# Fitting a minibinder to a Francisella oxidoreductase

An exposed strand edge and a largely hydrophobic helix face pose different chemical problems: one offers backbone hydrogen bonds, the other a greasy surface bordered by charges. This site on an SDR family NAD(P)-dependent oxidoreductase from Francisella presented both to a 93-residue minibinder. All structures and outcomes here were computed, with nothing measured experimentally.

Target sequence, possibly only part of the protein: MSVKNKVTLITGAASGLGLGMATEFAKQGAKVIIADLDLEKSQAVAKDLADKYTVETLAVQMDVTNEDQVKSGVDQTVKKIWSYRYCD

Starting binder: EVFVIIIDEEEVEEEVELEVVVHRPLPRSDIRPVARIITLLLNRLAERLEEEGEEVIIRIRVLGPDGEVINSFRHRPRNGPVSLDEIIRLLSQ

Co-folded model of the target and the binder:
């Protein structure tokens, strides 16, 4: 399945397997949401992938077991996706 | 734990299709958190599209290890928001 220009949200994406997957999606031209407990790492990864692969990225803090962080991360994701409709 | 949600938006015959793809296998402990994320994402995106006057169809596909569609779900937000319980059921197959 092609992911070019689609929006991908990857949990655990600031390190390990998640980082590898986020990197691969960015390489294929996907927009990548880096969702991880560690916001500082997520921000660094998001910037690196955007610079290296020229794709849109977003870092969100998200512990999937924390309801408030899930709601906040989803809100940020929705706002970012919505902005893409007007940035062509 | 790592999971991937892929979100796409496409115009199909005067309607906007919101498609989400979720890869299996999911550990049982991840089903409810993933379902919550999907439910919130889709309901909020559909709400914004409907506010602009769009007719919306939601499609969720669950992919197996080989990339085959092992389950799918289709919903029209005008009939009400996507139910968390239905998404949990879909992912629990």
């Amino acid at each position: 399945m092609s992911v070019k220009n689609k929006v991908t949200l990857i949990t655990g994406a600031a390190s390990g397997l998640g980082l590898g997957m986020a990197t691969e999606f960015a390489k294929q031209g996907a927009k990548v949401i880096i969702a991880d407990l560690d916001l500082e790492k997520s921000q660094a990864v998001a910037k690196d992938l955007a610079d290296k692969y020229t794709v849109e990225t977003l870092a969100v803090q998200m512990d999937v077991t924390n309801e408030d962080q899930v709601k906040s991360g989803v809100d940020q994701t929705v706002k970012k996706i919505w902005s893409y409709r007007y940035c062509d | 734990e790592v999971f991937v949600i892929i979100i796409d938006e496409e115009e199909v015959e005067e309607e906007v299709e919101l498609e989400v793809v979720v890869h299996r296998p999911l550990p049982r402990s991840d089903i409810r958190p993933v379902a919550r994320i999907i439910t919130l994402l889709l309901n909020r995106l559909a709400e914004r599209l409907e506010e602009e006057g769009e007719e919306v169809i939601i499609r969720i596909r669950v992919l197996g290890p080989d990339g085959e569609v092992i389950n799918s779900f289709r919903h029209r937000p005008r009939n009400g928001p996507v139910s968390l319980d239905e998404i949990i059921r879909l992912l629990s197959q």

The binder's first strand paired with target V7, L9 and T11, while its first helix lay along the target helix running from V70 to Y86.

## The middle of the helix

Round 1 combined L40K and E54Y in the binder. L40 had rested against target K71 and V74, and loop residue E54 had grazed target R85. The pair underperformed the starting design in silico. K40 found no steady partner, although Y54 reached target W82. Losing leucine's hydrophobic contact may have outweighed that gain.

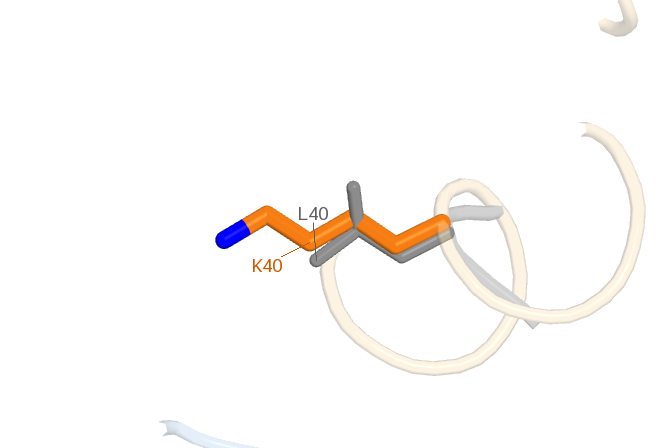
L40K, with the old binder laid onto the new pose, the old side chain gray and the new one orange; target residues, blue in other close-ups, are too distant to appear. In every panel, a dashed line is a polar contact in that particular model; some don't hold up in repeat predictions, and the text doesn't count them.

Round 2 tried L41E and E54A. Binder L41 had touched target V74 and T77, while E54 had only brushed target R85. Predicted affinity decreased sharply from the start. E41 lay against target K71 and V74, and A54 made no lasting contact. Placing a carboxylate against a nonpolar surface was probably costly, since it must shed water to sit there.

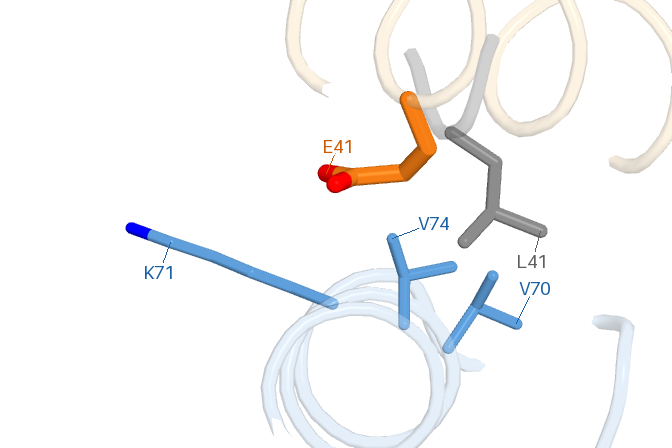
L41E with target V70, K71 and V74, the old binder overlaid on the new pose.

Round 3 paired D8E, beside target K6, with L40F, where leucine had met target K71 and V74. This variant was predicted to bind more weakly than the start. E8 formed a salt bridge with target K6 and F40 spread across target E67, V70, K71 and V74, but binder L41 lost target T77. The ring may have disturbed how the helix sat.

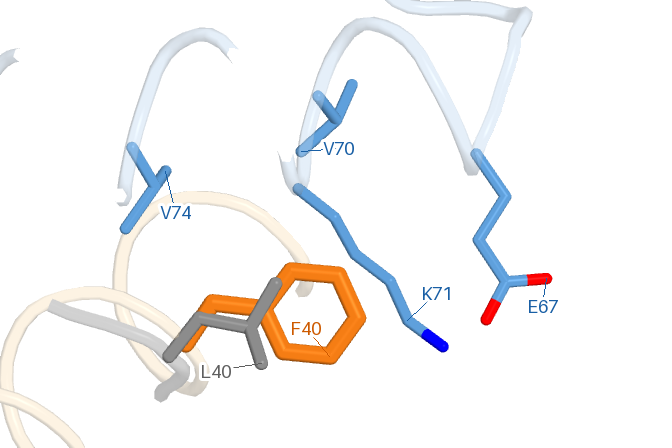
L40F among target E67, V70, K71 and V74.

## Along the paired strand

Round 4 introduced V2T and I6Y. Binder V2 had touched target G18, and I6 had nestled against target M1, K6 and T8. Together the replacements were expected to hurt, so the start remained the best design so far. T2 kept its partner, while Y6 met target V3, T8 and F25, and binder V21 lost target M1. Tyrosine was perhaps too bulky for isoleucine's niche.

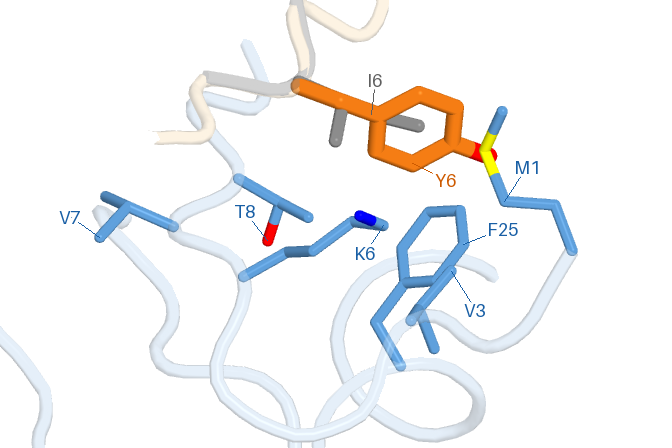
I6Y with target M1, V3, K6, V7, T8 and F25.

Round 5 made I5F and S72V. Binder I5 had shared a backbone hydrogen bond with target L9, whereas S72 had no steady target contact. Predicted affinity increased, and both replacements were carried forward. F5 kept the hydrogen bond and laid its ring against target L9, while V72 stayed out of the interface. The added hydrophobic contact was the likelier cause, though neither change was tested alone.

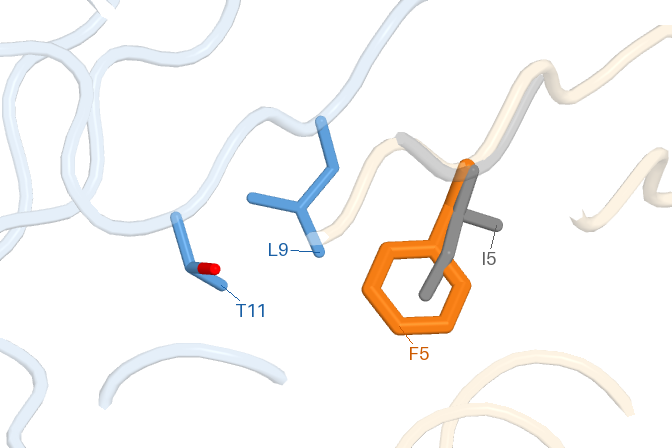
I5F beside target L9 and T11.

Round 6 added E1M and L90A to this new design. Binder E1 had made a backbone hydrogen bond to target T11, and L90 had no regular target partner. Predicted affinity hardly moved, and neither was kept. M1 retained the bond and reached target V64, but binder F3 lost that same valine and binder E9 lost its salt bridge to target R85. Gains and losses may have cancelled.

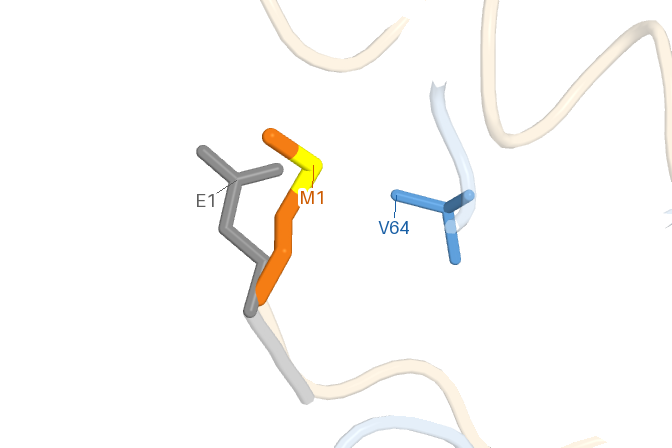
E1M near target V64.

Round 7 tried E1M with F3Y. Both original residues had hydrogen-bonded to target T11, and F3 had also leaned on target T11 and V64. The variant matched the best design so far in silico and was set aside. The hydrogen bonds survived, although neither new residue touched target V64. Reliance on backbone bonding could explain the tolerance.

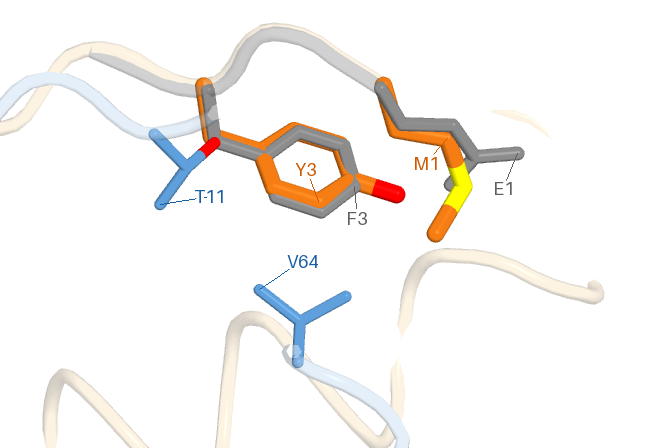
F3Y and E1M with target T11 and V64.

Round 8 combined F5W and I7L. Binder F5 had covered target L9, and I7 had contacted target V7 and I81. The result was predicted to bind far more weakly. Both new residues kept those partners and their backbone bonds, so their own contacts did not explain the drop. Elsewhere, binder F3 lost target V64 and binder L41 lost target T77, possibly reflecting a poorer fit of the reshaped side chains.

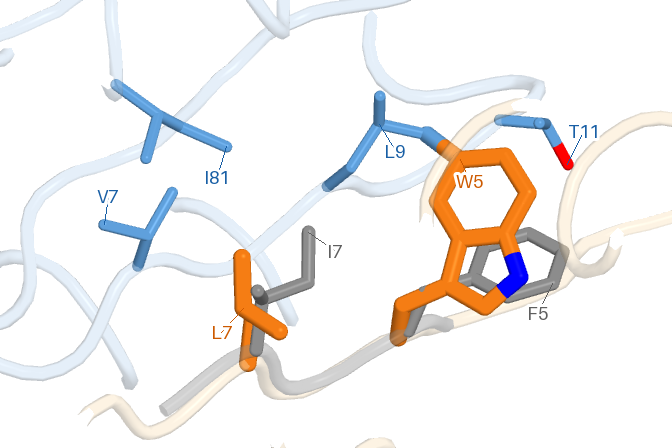
I7L and F5W with target V7, L9, T11 and I81.

Round 9 brought F5T and R44K. Binder F5 had lain on target L9, while R44 had bridged to target D75 and touched target V78, close to the like charge of target K71. The pair underperformed heavily in silico. K44 preserved the salt bridge and valine contact, but T5 kept only its backbone bond. That pointed toward the missing ring as the main cost.

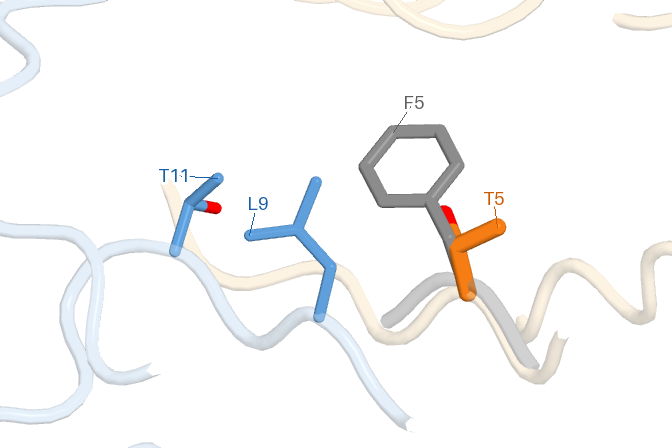
F5T next to target L9 and T11.

Round 10 revisited F3Y, now with I57V. Binder F3 had rested on target T11 and V64, and I57 had lain outside the interface. Predicted affinity was essentially unchanged, and the pair was not adopted. Y3 reproduced phenylalanine's contacts and V57 gained none, suggesting room for a hydroxyl but little use for it.

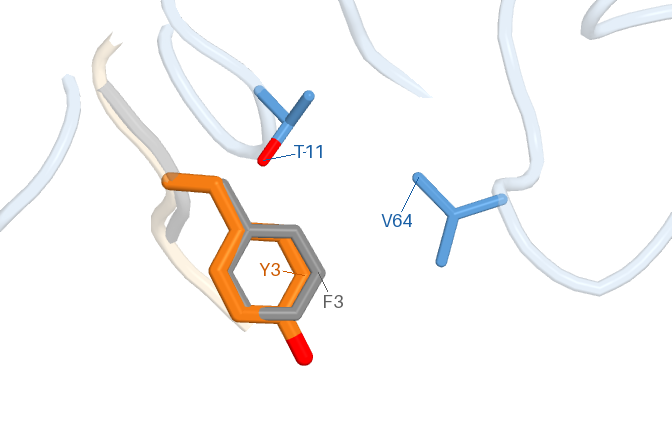
F3Y alongside target T11 and V64.

## The helix face and its borders

Round 11 made R48D and L49E. Both binder residues had touched target W82, with R48 also reaching target V78. The combination was expected to hurt. Each new acid formed a salt bridge with target R85, but position 48 lost the valine and position 49 the tryptophan. The charge pairs apparently did not repay the lost nonpolar contact.

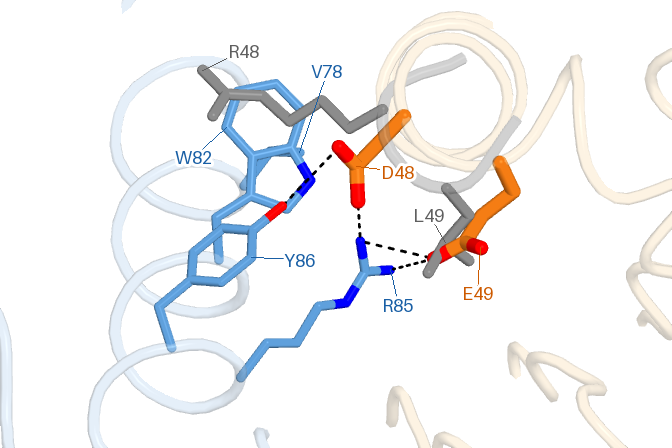
R48D and L49E with target V78, W82, R85 and Y86.

Round 12 combined F5H and L41Q, replacing the binder's ring on target L9 and its leucine on target V74 and T77. Predicted affinity decreased steeply. The variant could not be placed reliably, leaving its contacts unknown. Making both hydrophobic positions polar plausibly removed too much of what held it in place.

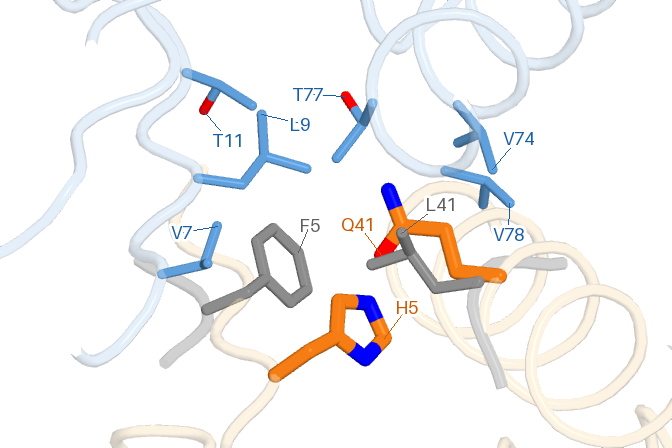
L41Q and F5H, laid onto the earlier design's pose, with target V7, L9, T11, V74, T77 and V78.

Round 13 tried F5A and L41R at the same positions, again facing target L9, V74 and T77. This design was predicted to bind much more weakly than the best design so far, and no dependable binding arrangement emerged. Alanine probably covered too little surface, while arginine brought charge to a greasy patch.

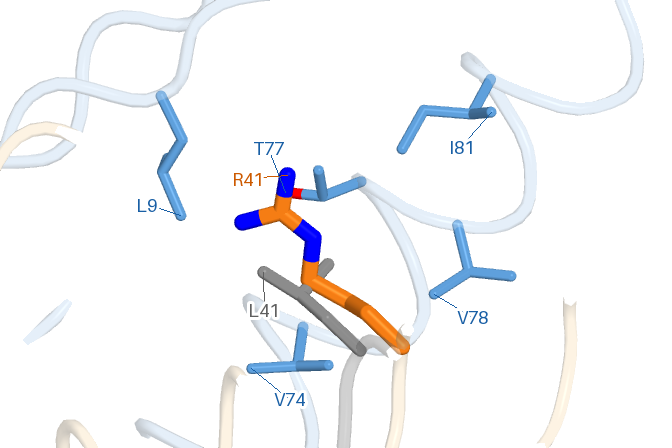
L41R with target L9, V74, T77, V78 and I81.

Round 14 introduced L45Y and R48N. Binder L45 had contacted target V78 and I81, and R48 had lain across target V78 and W82. The pair was expected to make little difference and was not retained. Y45 kept leucine's partners and added target W82, while N48 touched only that tryptophan and binder L41 lost target T77. The larger ring may have offset these losses.

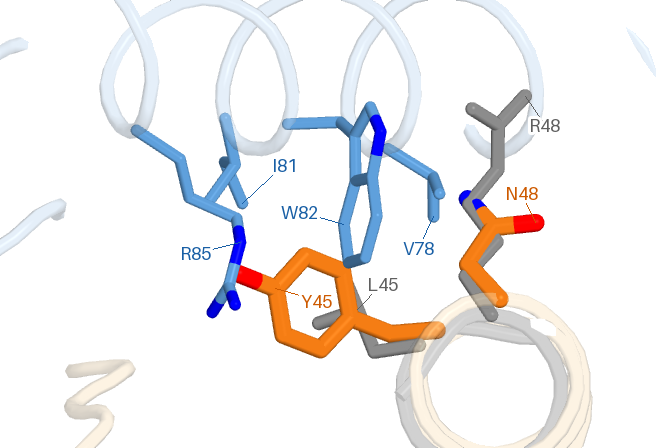
L45Y and R48N with target V78, I81, W82 and R85.

Round 15 paired P27K with R36T. Binder P27 had sat in a loop without steady target contact. In the best design so far, R36 had touched target V70 and formed a salt bridge with target E67. The variant outperformed that design in silico, and both replacements were kept. K27 had no stable partner and T36 merely skimmed target V70, so contacts did not explain the gain. An effect on the binder's own fold was one possibility.

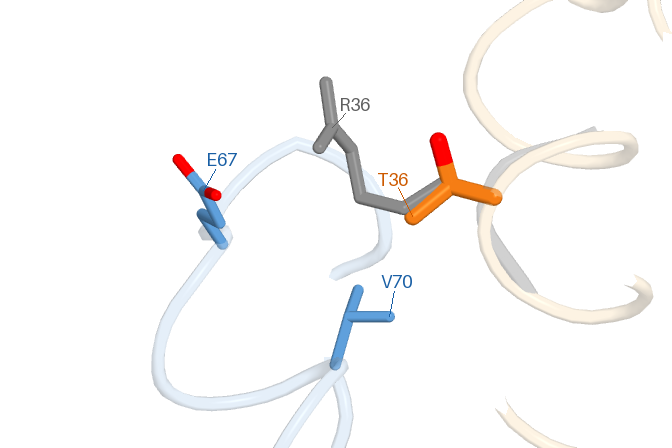
R36T near target E67 and V70.

Round 16 applied L41Q and L45K to the updated binder. L41 had covered target V74 and T77, and L45 had covered target V78 and I81. Predicted affinity decreased greatly, and both were discarded. Q41 retained only target V74, K45 shifted to target W82, and binder I7 lost target I81. The polar side chains seemed poorly suited to this hydrophobic stretch.

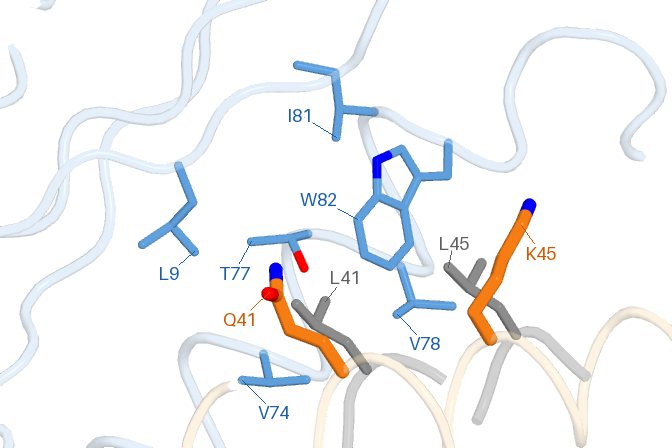
L41Q and L45K with target L9, V74, T77, V78, I81 and W82.

## The interface as a whole

The best design overall came from round 15. It carried I5F, P27K, R36T and S72V, and was predicted to bind far more tightly than the start.

Final binder: EVFVFIIDEEEVEEEVELEVVVHRPLKRSDIRPVATIITLLLNRLAERLEEEGEEVIIRIRVLGPDGEVINVFRHRPRNGPVSLDEIIRLLSQ

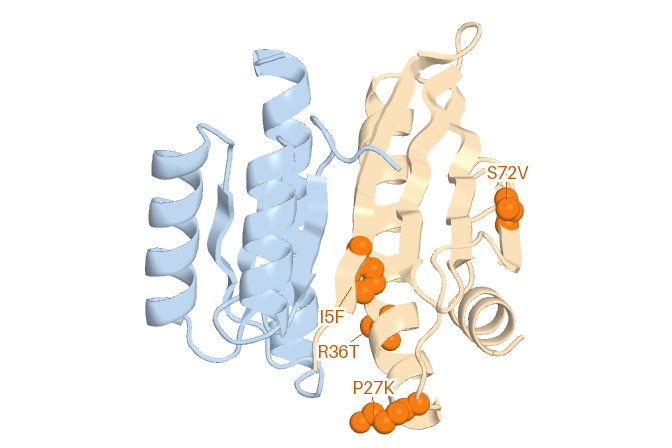
The final complex, with the target pale blue, the binder pale orange and side chains that differ from the start as orange spheres.

Because replacements came in pairs, preferences at single positions remained inferences. Along the strand, the predictions favored backbone pairing from binder positions 3, 5 and 7 to target T11, L9 and V7. Phenylalanine fared best at position 5, where variants with smaller, more polar or bulkier residues all did worse. Isoleucine remained the choice at 6 and 7, while position 3 accepted phenylalanine or tyrosine.

Along the helix, the predictions favored leucine at binder positions 40 and 41 against target V74, leucine or tyrosine at 45 against target V78 and I81, and leucine at 49 against target W82. Arginine at 44 kept a salt bridge to target D75, whereas the one from binder position 36 was dispensable. Above all, they argued against polar or charged residues at 41, and against trading hydrophobic contact for charge at 40, 45 or 49, even when a new salt bridge came with it.